The target is a DUF465 domain-containing protein from Gammaproteobacteria.

Target sequence: MRKHNKNLKADFNTSRSDLLRDKLLREISDYERQLAELKLNGNQVNFTMIQTYKELINARQAMLRRLPVHY

Starting nanobody, numbered sequentially along the chain: DVQLVESGGGLVQPGGSLRLSCAASGFTFSDYAMGWFRQAPGKEREFIGAIGPILKFTYYADSEQGRFTISRDNSKNTLYLQMNSLRPEDTAVYYCAKAPELGAIRDGDSGYDYWGQGTLVTVSS

Predicted structure:
């Protein structure tokens, strides 16, 4: 959750990092959602699918680790 | 009815460890992301971390990495928070929360629709 009472220039850089963080987390969530939907629709989720989705998530997690930590 | 019941809170000395549990009922636990939050006296509720339902991807608040571990046992409909190296600043009521959509992992309390009543953790010498 972002505060809107902010210094414009510093908050602009923070807002871009927050937007990218939100995008990456949403993409990771979408992979979990896709697997949950397959399960709900009666489809079997096998080892190959699990490994593929884990690799997609790992790539996004690596990008998240590159983002600046902010307080 | 969706119900989340936290347990495992108590008094612990600094440097100690504690494992919290969250028993879930009233929904298909294995389909939803779950989160942990805490609220210290006089402070806003703080996100600790969340865990996805299928791949169990864990995501932690920047401030909490390293000491806390979230896990889940879908066969027991139970979410866990392992807390190590506890400090007086960890004193708070701890809450588990359920995400409203399949697989959705969120880092803010507005992203969760059902909450437990909380379990008190007190870290004091």
């Amino acid at each position: 959750m972002r505060k809107h009472n902010k210094n414009l220039k510093a908050d602009f850089n923070t807002s871009r990092s927050d937007l990218l963080r939100d995008k990456l987390l949403r993409e990771i969530s979408d992979y979990e959602r896709q697997l949950a939907e397959l399960k709900l629709n009666g489809n079997q989720v096998n080892f190959t699918m699990i490994q593929t989705y884990k690799e997609l998530i790992n790539a996004r997690q690596a990008m998240l680790r590159r983002l600046p930590v902010h307080y | 009815d969706v119900q989340l019941v936290e347990s495992g809170g108590g008094l612990v000395q600094p440097g100690g460890s504690l494992r919290l549990s969250c028993a879930a009922s009233g929904f298909t636990f294995s389909d939803y992301a779950m989160g942990w939050f805490r609220q210290a006296p006089g402070k806003e509720r703080e996100f600790i971390g969340a865990i996805g339902p299928i791949l169990k991807f864990t995501y932690y608040a920047d401030s909490e990495q390293g000491r806390f571990t979230i896990s889940r046992d879908n066969s027991k409909n139970t979410l866990y928070l392992q807390m190590n190296s506890l400090r007086p600043e960890d004193t708070a009521v701890y809450y588990c929360a359920k995400a409203p959509e399949l697989g959705a992992i969120r880092d803010g309390d507005s992203g969760y629709d059902y909450w437990g009543q909380g379990t008190l953790v007190t870290v004091s010498s």

All structures and binding outcomes here come from computational prediction, and none has been measured.

Problem: How does A104H, in the binder's CDR3, affect predicted binding?

Solution: It is predicted to impair binding, so the starting nanobody remains the parent sequence. Ala104 only grazes target Ser29, and the histidine candidate cannot be placed reliably. A ring may be too large this close to the helix.

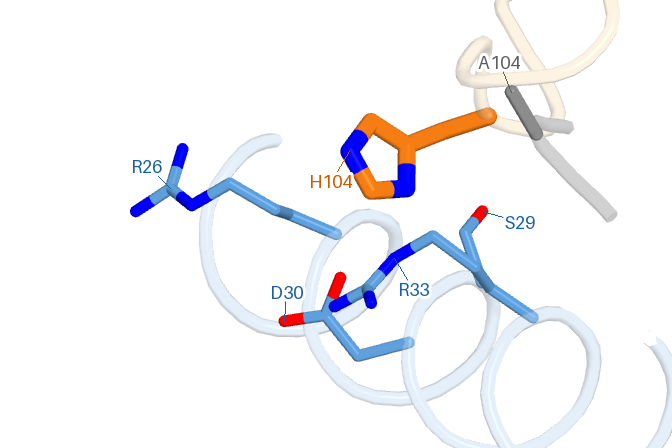
A104H laid onto the parent's pose, with the old side chain gray, the new one orange and target residues, including Ser29 and Arg33, blue. These views use one predicted model apiece and draw its polar contacts as dashes; only those that persist from model to model count as bonds in the text.

Problem: What happens with G103Y, one position earlier in CDR3?

Solution: Predicted affinity falls. Gly103 lightly touches target Ser29, Glu32 and Arg33, while tyrosine leaves the binding geometry uncertain. The loop may need glycine's small size or backbone freedom.

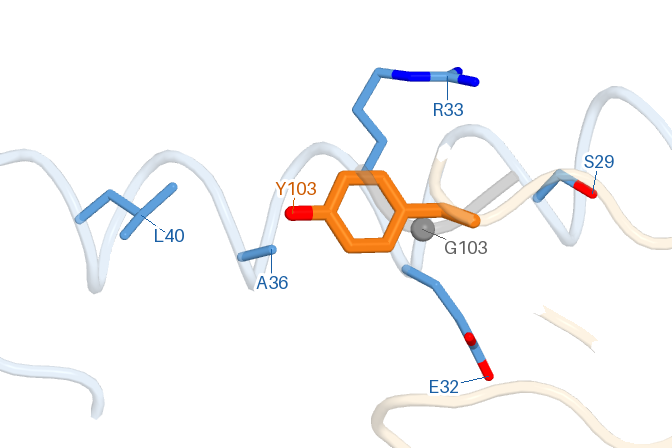
G103Y beside target Ser29, Glu32 and Arg33.

Problem: How does the CDR3 substitution L102H fare?

Solution: It comes out behind in the prediction. Leu102 brushes target Arg33, Ala36, Glu37 and Leu40, and no dependable arrangement emerges with the more polar histidine. Such faint contacts do little to explain the loss.

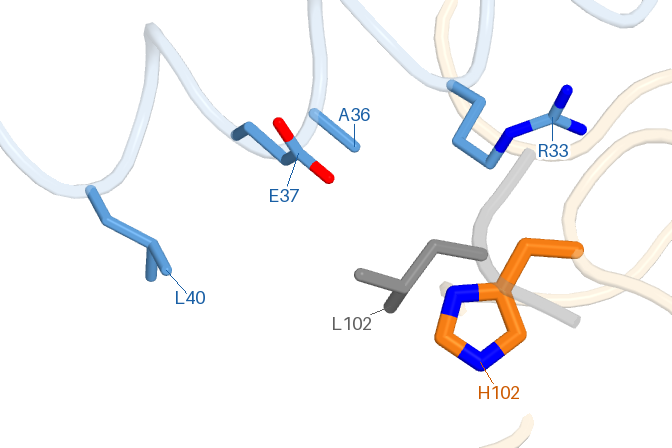
L102H with target Arg33, Ala36, Glu37 and Leu40.

Problem: A candidate combines I54W in CDR2 with A104L in CDR3. What follows?

Solution: The modelled interface deteriorates sharply. Ile54 rests against target Leu35 and Ala36 and hydrogen-bonds through its backbone to target Glu32, while Ala104 skims the same helix. With both enlarged, the binder has no clear placement. Crowding is plausible, but either substitution could be responsible.

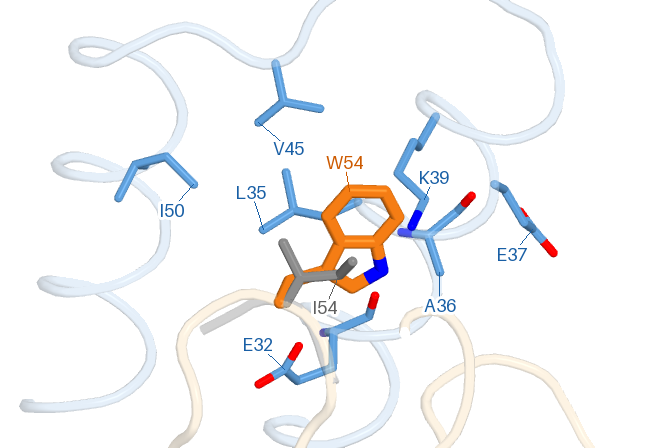
I54W on the parent's pose, near target Glu32, Leu35 and Ala36.

Problem: What about I54S together with D107R in CDR3?

Solution: Predicted affinity falls steeply, and the complex is poorly defined. Asp107 lies against target Leu25 and near the like-charged target Asp22, so arginine might seem a good match. Serine, however, removes most of the nonpolar side chain at binder position 54, and this pair cannot separate the two effects.

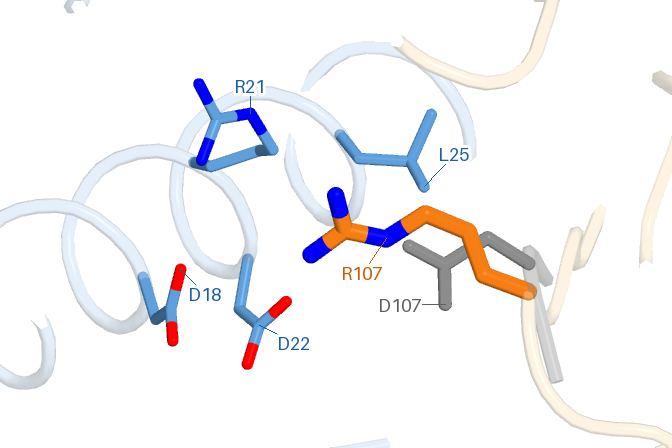
D107R on the parent's pose, near target Arg21, Asp22 and Leu25.

Problem: S30F in CDR1 and L102F in CDR3 add two phenylalanines. How does the candidate compare?

Solution: It comes out far behind in the prediction, without a trustworthy pose. Phenylalanine lacks the hydroxyl of Ser30, which hydrogen-bonds to target Lys39, and it is bulkier than the loosely contacting Leu102. Either ring may be hard to accommodate.

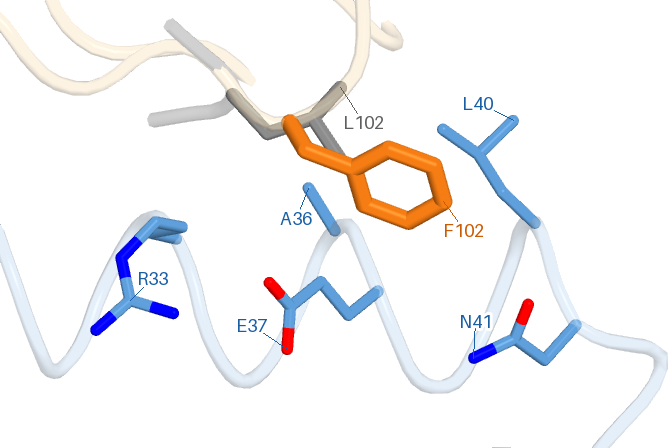
L102F beside target Arg33, Ala36, Glu37 and Leu40.

Problem: What does I54S do alone?

Solution: It is predicted to impair binding severely, so it could account for the earlier loss without D107R. The binder's position becomes uncertain, probably because a small polar serine cannot cover target Leu35 and Ala36 as isoleucine does. Together with the tryptophan candidate, this suggests a need for a medium-sized hydrophobic side chain.

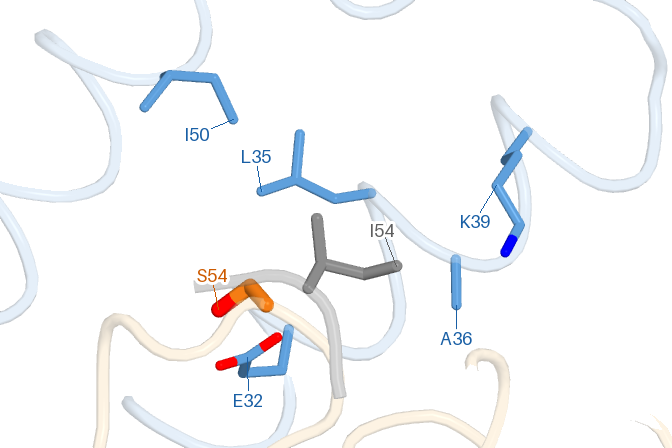
I54S on the parent's pose, with target Leu35, Ala36 and Ile50.

Problem: How do G103S and D109T, both in CDR3, change the picture?

Solution: The modelled interface deteriorates, leaving no reliable arrangement. Gly103 sits lightly against the target helix, and Asp109 hardly reaches target Met1. A second loss on replacing Gly103 fits a preference for glycine, although D109T may contribute.

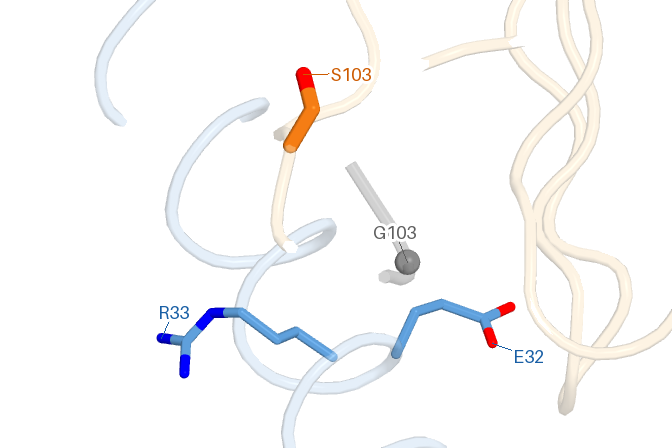
G103S on the parent's pose, beside target Glu32 and Arg33.

Problem: What is the effect of tyrosines in CDR1 and CDR3, S30Y and D109Y?

Solution: Predicted affinity falls. In the parent sequence, Ser30 hydrogen-bonds to target Lys39 and Asp109 has only a marginal contact, while the tyrosines' partners cannot be established. Bulk beside that lysine may be unwelcome, but neither substitution is isolated.

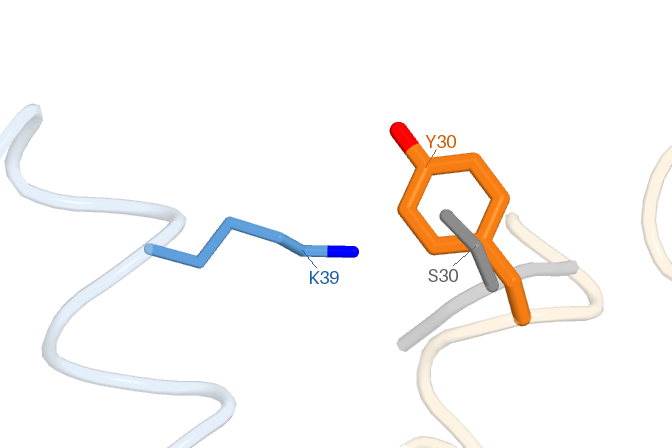
S30Y next to target Lys39.

Problem: A candidate carries G52A in CDR2 and I105A in CDR3. Where does it land?

Solution: Far behind in the prediction, with its placement unresolved. Gly52 just touches target Glu32, and Ile105 makes a backbone hydrogen bond to target Ser29. The added methyl might crowd the glutamate, or trimming the isoleucine might loosen the loop that presents the bond.

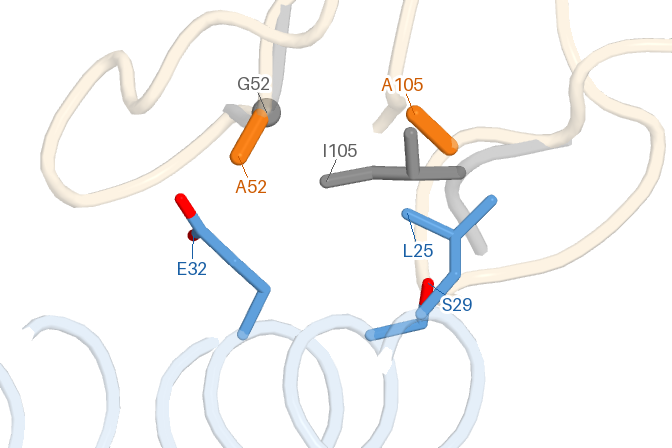
I105A and G52A on the parent's pose, with target Leu25, Ser29 and Glu32.

Problem: How does the binder respond to D31I in CDR1?

Solution: Its predicted affinity falls sharply. Asp31 forms a salt bridge with target Lys39, which uncharged isoleucine cannot do, and no convincing complex results. The charge pair appears to be an important anchor.

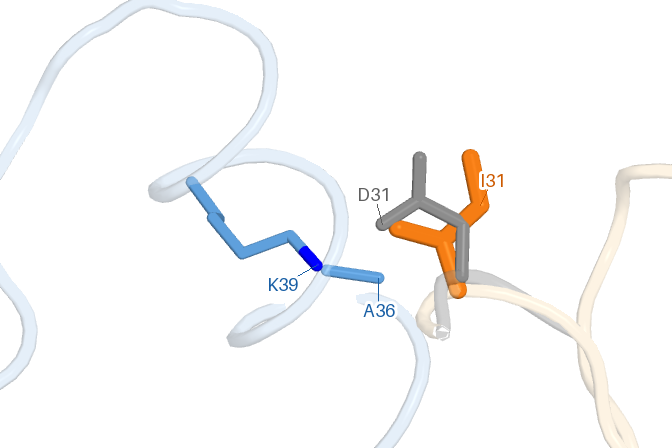
D31I on the parent's pose, near target Ala36 and Lys39.

Problem: The parent sequence is still the starting nanobody. What does L55T in CDR2 do to it?

Solution: It is predicted to improve binding, and this candidate becomes the parent sequence. Leu55 contacts target Glu32, Leu35, Ile50, Tyr53, Lys54 and Ile57. Threonine keeps only Glu32, Lys54 and Ile57 of that set, but retains the backbone hydrogen bond to target Glu32 and adds another through its hydroxyl.

Elsewhere, binder Lys56 loses its backbone bond to that glutamate, while binder Ile54 gains packing against target Ile50, and Leu102 against target Ala36. A short hydrogen-bond donor probably suits the carboxylate and lets neighbouring residues settle closer.

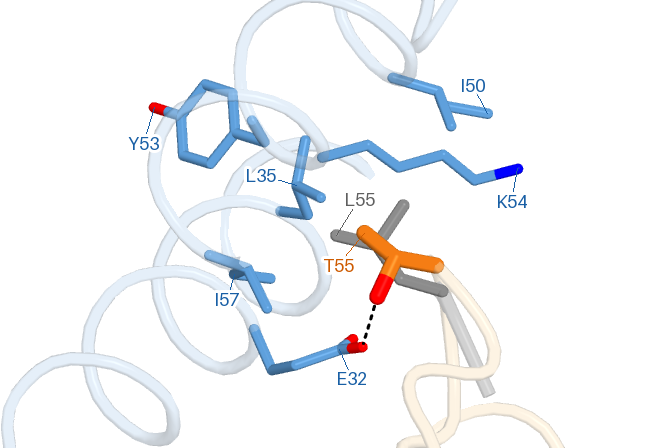
L55T among target Glu32, Leu35, Ile50, Tyr53, Lys54 and Ile57.

Problem: What results from adding F57V in CDR2 and P100K in CDR3?

Solution: The modelled interface improves, and both substitutions are carried forward. Valine meets the same target residues as phenylalanine, namely Ile28, Ile57 and Gln61, so these contacts do not require a ring. Neither Pro100 nor Lys100 touches the target consistently.

Binder Ile54 and Ile105 now press against target Glu32, and Leu102 reaches target Glu37. The compact valine may allow a closer approach, or removing proline may relax CDR3, and the credit cannot be divided.

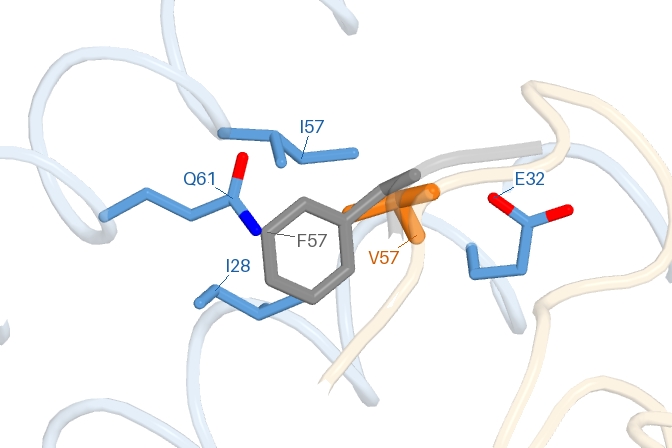
F57V with target Ile28, Glu32, Ile57 and Gln61.

Problem: How do T55R in CDR2 and L102W in CDR3 perform on this parent sequence?

Solution: They are predicted to impair binding greatly and are not kept. Arginine removes the hydroxyl that bonds to target Glu32, and tryptophan puts a large ring where Leu102 meets target Ala36 and Glu37. The new contacts are uncertain, but bulk at either site may outweigh any attraction between arginine and glutamate.

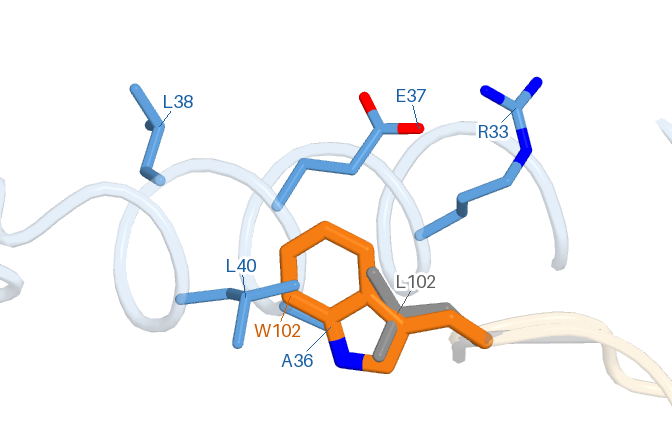
L102W on the parent's pose, beside target Ala36, Glu37 and Leu40.

Problem: What does methionine bring to CDR1 in D31M?

Solution: A large fall in predicted affinity. The salt bridge from Asp31 to target Lys39 is no longer possible, and the binder has no settled position. Flexible methionine and branched isoleucine both fare badly, which points to the missing charge more than to shape.

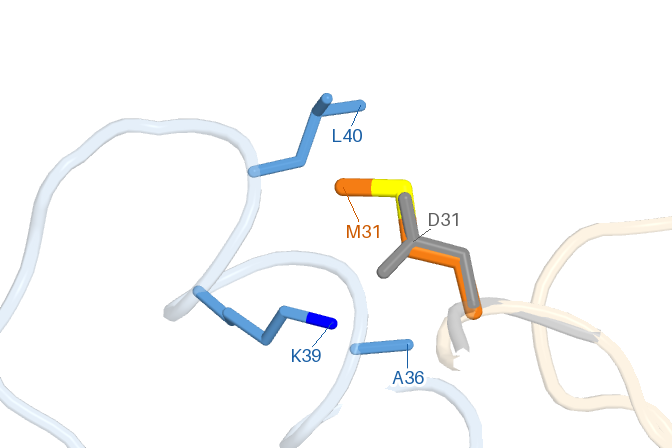
D31M on the parent's pose, with target Ala36, Lys39 and Leu40.

Problem: What happens when CDR3 neighbours change together, as I105Y and R106A?

Solution: The modelled interface deteriorates badly, and its geometry becomes unclear. Ile105 fits against target Leu25 and Glu32, and both its backbone and Arg106 hydrogen-bond to target Ser29. Tyrosine may disturb that fit, while alanine has no side-chain donor, so either could explain the loss.

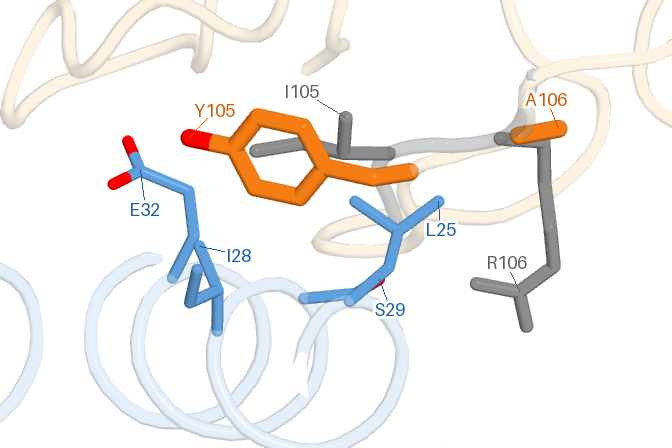
I105Y and R106A on the parent's pose, near target Leu25, Ser29 and Glu32.

Problem: How does S30Y fare when paired with D107L in CDR3?

Solution: The candidate comes out far behind in the prediction, lacking a dependable pose, and the parent sequence stands. Leucine would remove the charge of Asp107 near target Asp22 and could suit target Leu25. Any such benefit may be masked by a ring replacing Ser30 beside target Lys39, though the aspartate could also matter to its own loop.

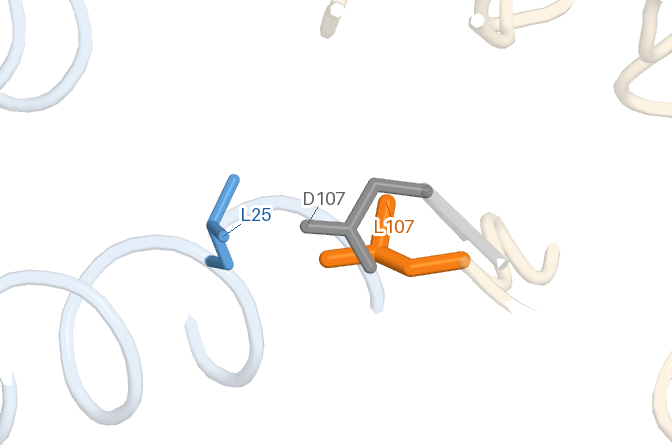
D107L beside target Leu25.

Problem: What is the result of S30G in CDR1 with L102A in CDR3?

Solution: Predicted affinity rises, and both substitutions join the parent sequence. Their own contacts diminish: Gly30 gives up serine's hydrogen bond to target Lys39, and Ala102 trades leucine's packing against target Ala36 and Glu37 for glancing contact with target Arg33, Ala36 and Leu40.

The gains appear at target Arg33, which now forms a salt bridge with binder Glu101 and rests against Ala104, although the like-charged binder Arg106 also comes near. Smaller side chains may let CDR3 settle around this target arginine, but neither substitution is tested alone.

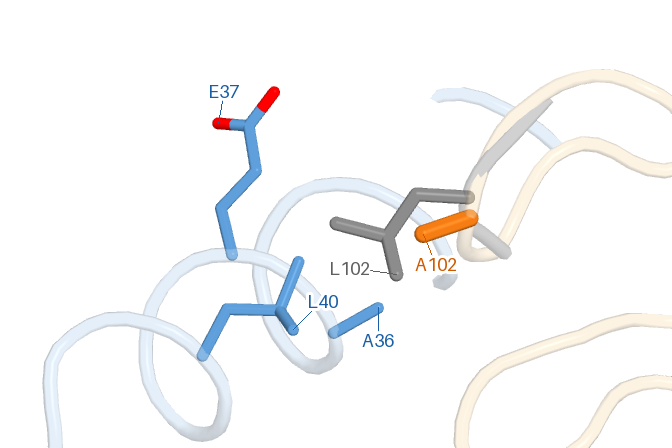
L102A with target Ala36, Glu37 and Leu40.

The best candidate overall carries S30G, L55T, F57V, P100K and L102A. It comes out far ahead of the starting nanobody in the prediction, with a confidently modelled interface.

Final sequence: DVQLVESGGGLVQPGGSLRLSCAASGFTFGDYAMGWFRQAPGKEREFIGAIGPITKVTYYADSEQGRFTISRDNSKNTLYLQMNSLRPEDTAVYYCAKAKEAGAIRDGDSGYDYWGQGTLVTVSS

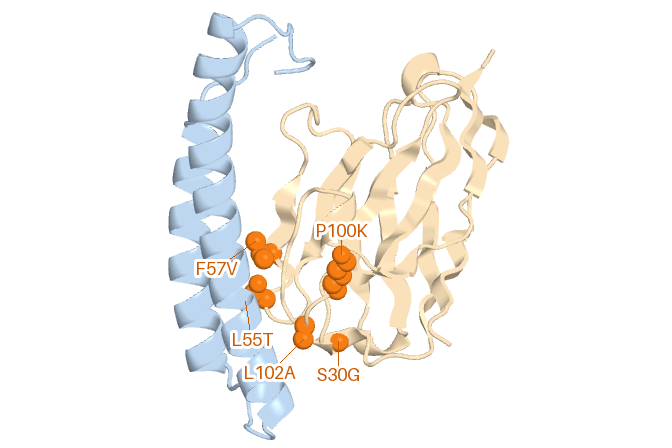
The whole final complex, with the target pale blue, the binder pale orange and side chains that differ from the start as orange spheres.

For this target, the predictions favor a CDR2 gathered around target Glu32: Pro53 against it, a medium-sized hydrophobic residue at binder position 54, and a short hydroxyl donor at 55. Valine suffices at binder position 57, while Tyr59 covers target Leu25 and Leu64. In CDR3, Ile105 supplies aliphatic packing and joins Arg106 in hydrogen-bonding to target Ser29.

They also favor acidic partners for the target's basic residues. Binder Asp31 with target Lys39 is the best supported pair, and the final model adds Glu101 with target Arg33 and framework Asp62 with target Arg21.

Small residues appear preferable at binder positions 30 and 102 to 104, though much of that evidence comes from paired substitutions. The predictions argue against rings at those sites, against serine at position 54, and against exchanging the charge of Asp31 for a hydrophobic side chain.